# Nanobody designs against an HPr domain-containing protein

Target, an HPr domain-containing protein: MKEIISTNVLVQNRFTMKKMLEIYQVAKQFEGTTYLYSKHKAVDASNLSKLVSFLLTVKPQTTLKIIVEGNEVQKHLEEIKEMCSNHVSVLRMSEKRLINSAETFQL

Starting nanobody, numbered sequentially rather than by an antibody scheme: QLQLVESGGGLVQAGGSLRLSCTASGSTTGMGWFRQGPGKEREFVAYIIISSGWIGYADSVKGRFTISRDNAKNTLYLQMNSLKSEDTAVYYCAAGPENPIDDELVWGKGTRVTVSS

Folding the sequences together gives this model.
Amino acid sequence: MKEIISTNVLVQNRFTMKKMLEIYQVAKQFEGTTYLYSKHKAVDASNLSKLVSFLLTVKPQTTLKIIVEGNEVQKHLEEIKEMCSNHVSVLRMSEKRLINSAETFQL
Amino acid sequence: QLQLVESGGGLVQAGGSLRLSCTASGSTTGMGWFRQGPGKEREFVAYIIISSGWIGYADSVKGRFTISRDNAKNTLYLQMNSLKSEDTAVYYCAAGPENPIDDELVWGKGTRVTVSS
Repeated sequence: MKEIISTNVLVQNRFTMKKMLEIYQVAKQFEGTTYLYSKHKAVDASNLSKLVSFLLTVKPQTTLKIIVEGNEVQKHLEEIKEMCSNHVSVLRMSEKRLINSAETFQL
Repeated sequence: QLQLVESGGGLVQAGGSLRLSCTASGSTTGMGWFRQGPGKEREFVAYIIISSGWIGYADSVKGRFTISRDNAKNTLYLQMNSLKSEDTAVYYCAAGPENPIDDELVWGKGTRVTVSS
């Protein structure tokens, strides 16, 4: 049974290339999936080219949704939030859900 | 006012090699390469963070492309080996200026690379 957690953050400063690459590295090593969502577009953070291209379009004052699916999702989400702490502020507390394997997360 | 000037693009056979250069007119926090192929969105290729030496590559180019920098000349290079038709694109140099108020990437005009099969 997979877990899913999400949080909304407000982008305060544009992501630097360094930060984008750090997000990619952490997402790539996670046993699960990390999605970023804004303006009806979503990206898998483990795809470097799409992640960088997506984050380049994210301006200050944009709401960005971070979605983590897999195991130990709370730990991974907190790692992402801490790594981005100079660029975002958290808008709401996260909500964790359990998903049956037959269900799909709608983005 | 940071300006980036690319060079080294051209026509090359599949399997061949090409080296791109980009010279920056001033200090940068990092420099890298992006590309835009026919009918595609601009995509990340490779980037260097100058202060840490951090380097990242797109999965599609790992092992074939090498990014490097000559600090004395303020020049970035992209060595492209084992070129494929899928590498056909306009290649753009990009850099982060040392401007604490505006850290938006600065872009070059691009240099065209065409890989013939």

All structures and changes in binding described here were computed, not measured.

## The surface facing target K18 and L21

The first design changed the binder from I to Y at position 49, W to F at position 54 and G to S at position 56. I49 had grazed target K18, W54 had rested on target L21, and G56 had no consistent partner. Together, the mutations made for a far worse predicted binder, and the starting sequence remained the parent. No reliable bound arrangement emerged to show which mutation was responsible.

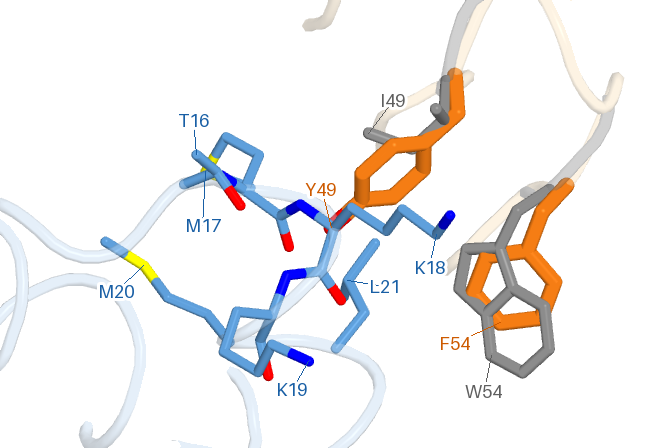
I to Y at position 49 and W to F at position 54, overlaid on the parent's pose near target M17, K18 and L21, with old side chains gray, new ones orange and target residues blue. Throughout, dashed lines are the polar contacts of just the one model drawn; the text follows the consensus of the predictions, so the two can differ.

The next design changed only I to D at position 49, at the fringe of target K18. Engagement was predicted to be impaired, and the binder could not be placed with confidence. Despite the nearby lysine, this site may prefer a nonpolar side chain to a carboxylate that is costly to strip of water.

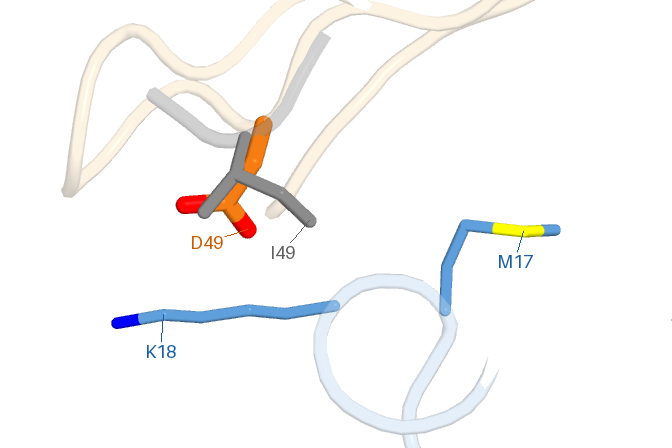
I to D at position 49, beside target M17 and K18.

Y to N at position 47, I to N at position 49 and G to A at position 56 came together. Y47 had lain against target M17, I49 had brushed target K18, and G56 had made no lasting contact. This design was expected to come out far behind the parent. Its placement was uncertain, but two small amides probably offered too little hydrophobic surface.

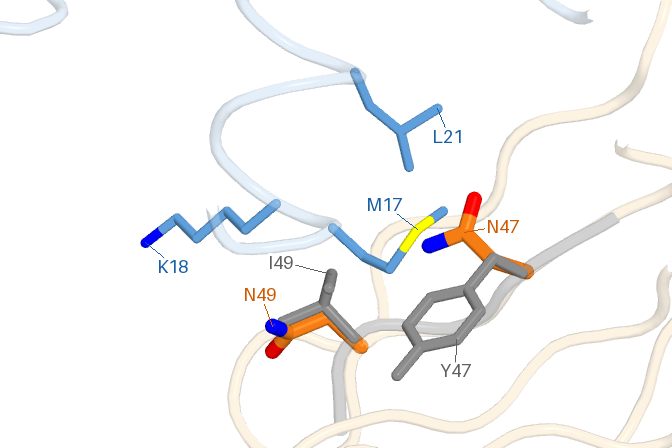
I to N at position 49 and Y to N at position 47, overlaid on the parent's pose near target M17, K18 and L21.

## Around target M17

G to E at position 96 added a side chain where the binder had no stable contact. In predicted binding, the variant outperformed the parent and took its place. E96 packed against target M17 and hydrogen-bonded to its backbone. Backbone NH groups at the start of a helix often lack partners, which may explain why a carboxylate suited this spot.

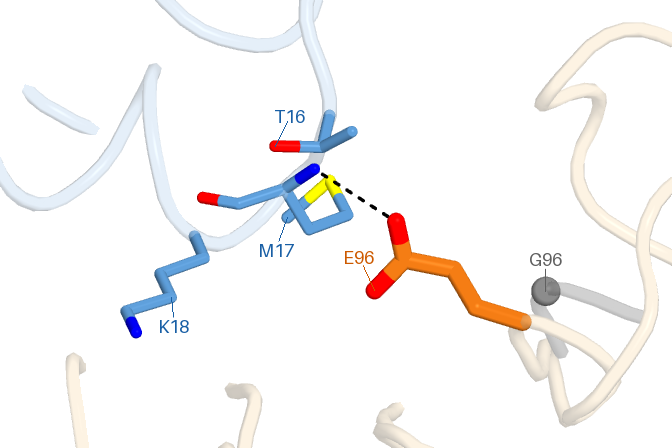
G to E at position 96, beside target T16, M17 and K18.

Another design combined I to T at position 49, W to V at position 54 and L to I at position 105. In the new parent, I49 touched target M17 and L21, W54 touched target L21, and L105 spanned target M17 and L56. The combination made for a worse predicted binder and was dropped. T49 shifted to target K18, V54 only skimmed target L21, and I105 kept just target L56. Binder E96 gained target T16, but binder E104 lost its salt bridge to target R14. Thinner packing around the methionine plausibly contributed.

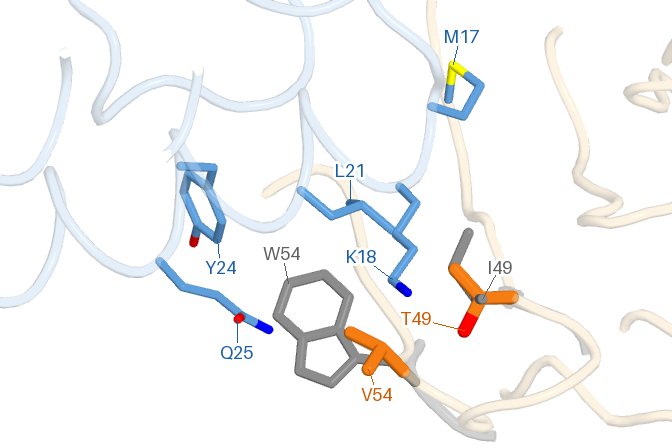
I to T at position 49 and W to V at position 54, near target M17, K18, L21 and Y24.

E to D at position 96 shortened the side chain that held the backbone of target M17. Modelled engagement was impaired, so E96 stayed. D96 lost the hydrogen bond and scarcely reached the methionine. Since the charge was unchanged, reach appeared to be what mattered.

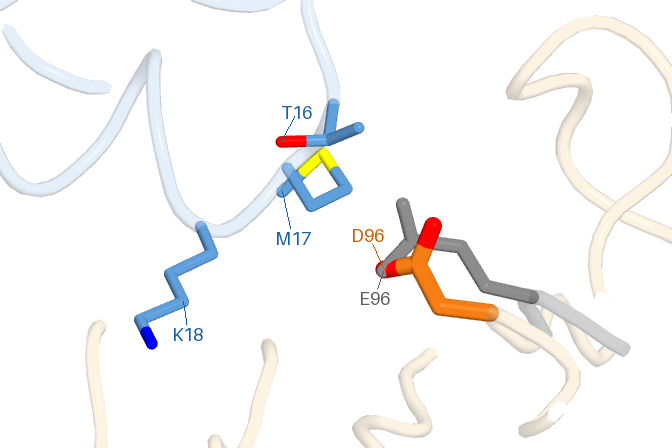
E to D at position 96, beside target T16, M17 and K18.

Next came Y to T at position 47, G to P at position 56 and L to R at position 105. Y47 had contacted target M17, G56 had grazed target L48, and L105 had covered target M17 and L56. The prediction put this design behind the parent. T47 made only glancing contacts, P56 met target L21, and R105 kept target L56 while hydrogen-bonding to the backbone of target F15. Binder E96 gained target T16, and binder E104 stopped packing against target R14. The additions apparently could not offset the lost packing, notably on target M17.

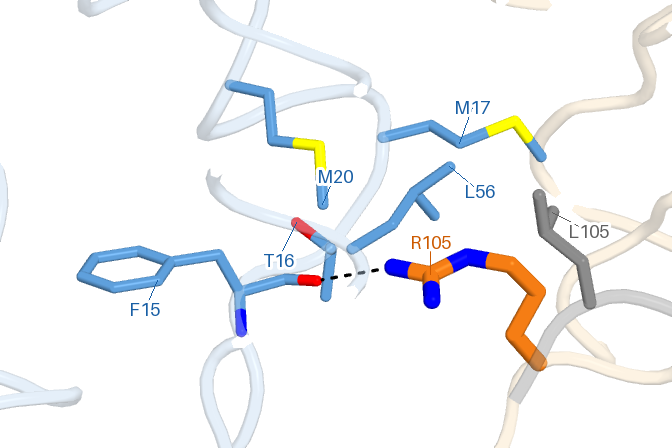
L to R at position 105, near target F15, M17 and L56.

Y to K at position 47, E to G at position 96 and E to Y at position 104 replaced two partners of target M17 and the salt-bridge partner of target R14. The variant's predicted binding fell far short of the parent's, with no dependable structure of the complex. Reverting position 96 probably explained part of the loss, though the other mutations' shares were unknown.

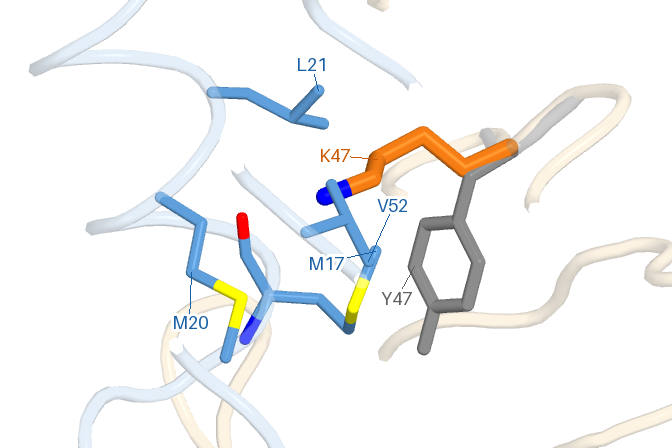
Y to K at position 47, overlaid on the parent's pose near target M17, L21 and V52.

## The edges near target R14 and L21

D to E at position 102 lengthened an acid that only brushed target R14. It made for an essentially unchanged predicted binder and was not kept. E102 touched the arginine just as lightly, suggesting that extra reach bought little here.

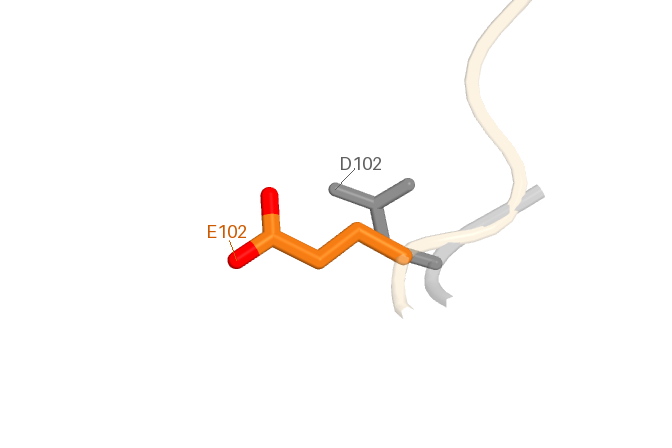
D to E at position 102, with no target residue close enough to be drawn.

W to K at position 54 replaced the ring resting on target L21. Engagement was predicted to be enhanced, and this design became the parent. K54 had no persistent target contact, so the contacts did not explain the gain.

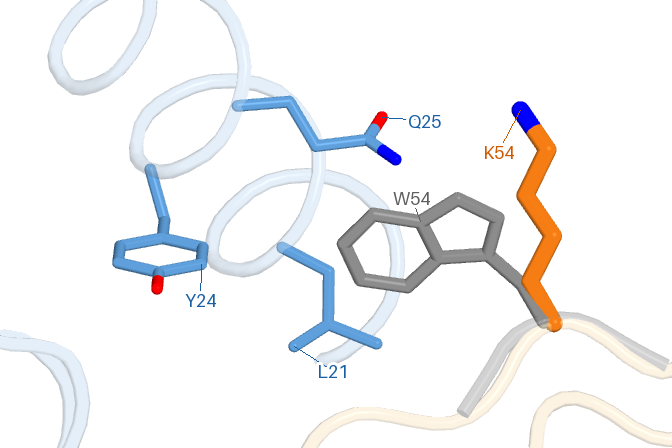
W to K at position 54, near target L21, Y24 and Q25.

## The target's R14 to T16 loop and adjoining helices

Y to E at position 47, E to K at position 96 and D to N at position 102 were introduced together. Y47 and E96 had both held target M17, while D102 had skimmed target R14. The design was expected to finish far behind the parent, and no convincing bound position was found. Lysine cannot accept the backbone hydrogen bond, and a charge at position 47 probably suited the methionine poorly, but neither effect was isolated.

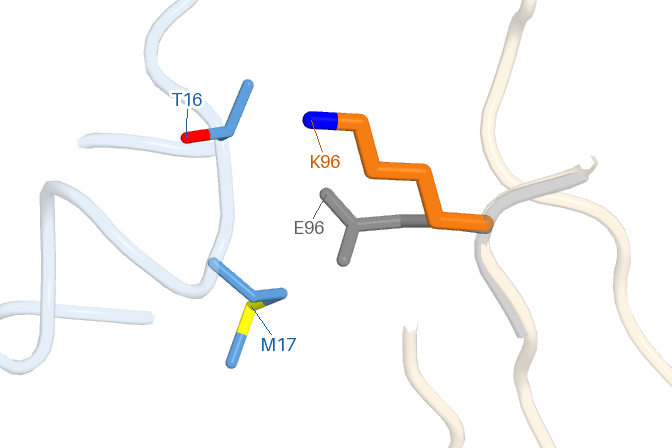
E to K at position 96, overlaid on the parent's pose beside target T16 and M17.

The following design carried Y to F at position 47, I to S at position 101 and D to G at position 103. Y47 had leaned on target M17, I101 had no regular partner, and D103 had grazed target R14. Its computed binding surpassed the parent's, and all three mutations were carried forward. F47 reached both target M17 and L21, while S101 and G103 added no contacts. Binder E96 gained target T16, although binder F44 lost target M17 and binder I49 lost target L21. Removing the hydroxyl may have let the ring settle into the nonpolar patch, but the credit belonged to the set.

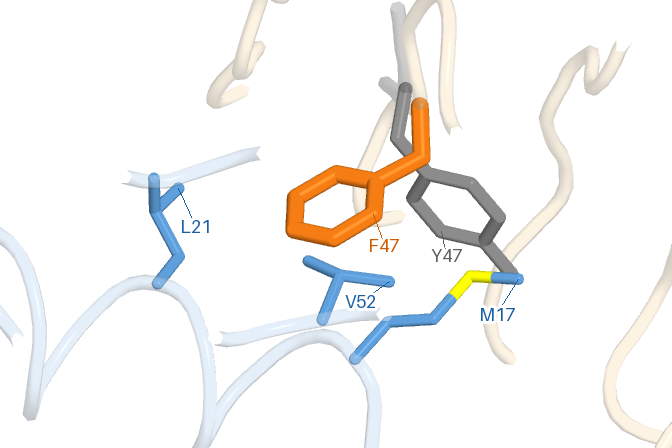
Y to F at position 47, near target M17, L21 and V52.

F to Y at position 47, E to R at position 96 and L to D at position 105 each altered a partner of target M17. The old residues had also touched target L21, T16 and L56, respectively. The result was a far worse predicted binder with no trustworthy placement. Arginine presumably forfeited the backbone hydrogen bond, while aspartate put a charge against hydrophobic side chains.

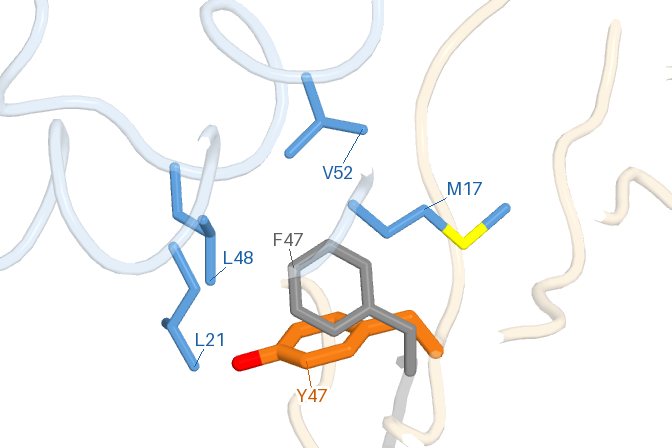
F to Y at position 47, near target M17, L21, L48 and V52.

A to Y at position 94 enlarged a residue that had only just reached target M17. Predicted engagement was impaired, and alanine stayed. Y94 pressed against the methionine, and binder F34, F47 and I49 gained target S53, V52 and L21, respectively. However, binder L105 lost target M17, so the ring may have displaced a better-fitting contact.

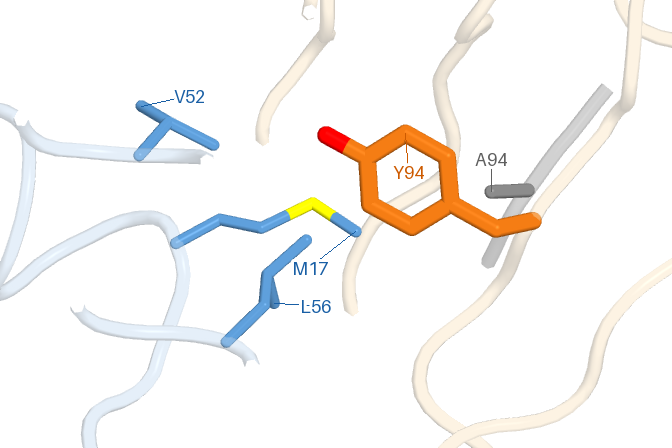
A to Y at position 94, near target M17, V52 and L56.

G to Q at position 30 changed another small residue in faint contact with target M17. The prediction placed it far behind the parent, without a credible bound structure. There may have been no room for glutamine, or the loop may have needed glycine's backbone flexibility.

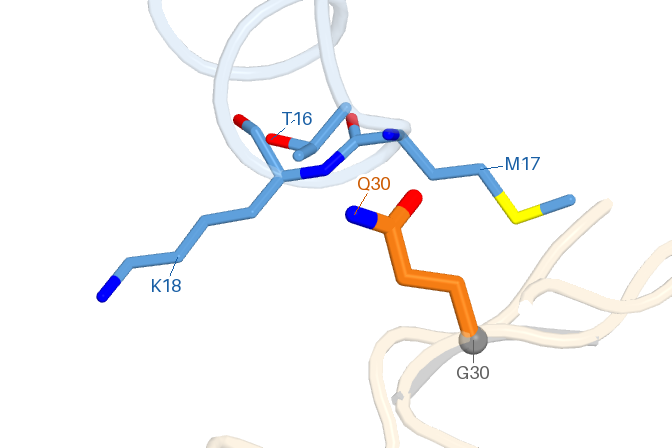
G to Q at position 30, overlaid on the parent's pose beside target T16, M17 and K18.

G to Y at position 103 put a ring where glycine had brushed target R14. The variant's modelled binding paralleled the parent's, and it was not adopted. Y103 lay against target T16, a peripheral contact that seemed to bring no net benefit.

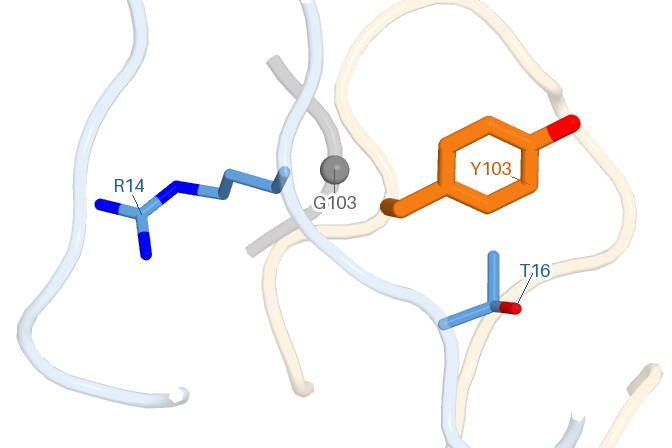
G to Y at position 103, beside target R14 and T16.

## The whole interface

The best design carried Y to F at position 47, W to K at position 54, G to E at position 96, I to S at position 101 and D to G at position 103. It was predicted to bind far better than the start, with a confidently modelled interface.

Final sequence: QLQLVESGGGLVQAGGSLRLSCTASGSTTGMGWFRQGPGKEREFVAFIIISSGKIGYADSVKGRFTISRDNAKNTLYLQMNSLKSEDTAVYYCAAEPENPSDGELVWGKGTRVTVSS

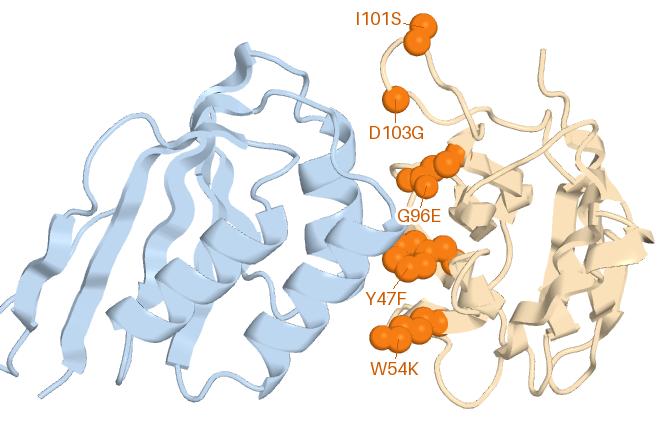
The final complex, with the target pale blue, the binder pale orange and side chains that differ from the start as orange spheres.

The predictions favored a hydrophobic surround for target M17, built from binder F47, I49 and L105, which also reached target L21, K18 and L56, respectively. Alongside it, the aromatic binder residues F34 and F44 together covered target L48, S49, V52 and L56. The favored polar anchor was glutamate at position 96, long enough to reach the backbone of target M17. Lysine was preferred to tryptophan at position 54, and positions 102 and 103 tolerated the single mutations tried.

The predictions argued against shortening binder E96, placing an acid at position 49, or adding bulk at positions 30 and 94. Designs with nonaromatic polar residues at 47, a positive charge at 96 or either charge at 105 also fared poorly, although those mutations appeared only in combinations.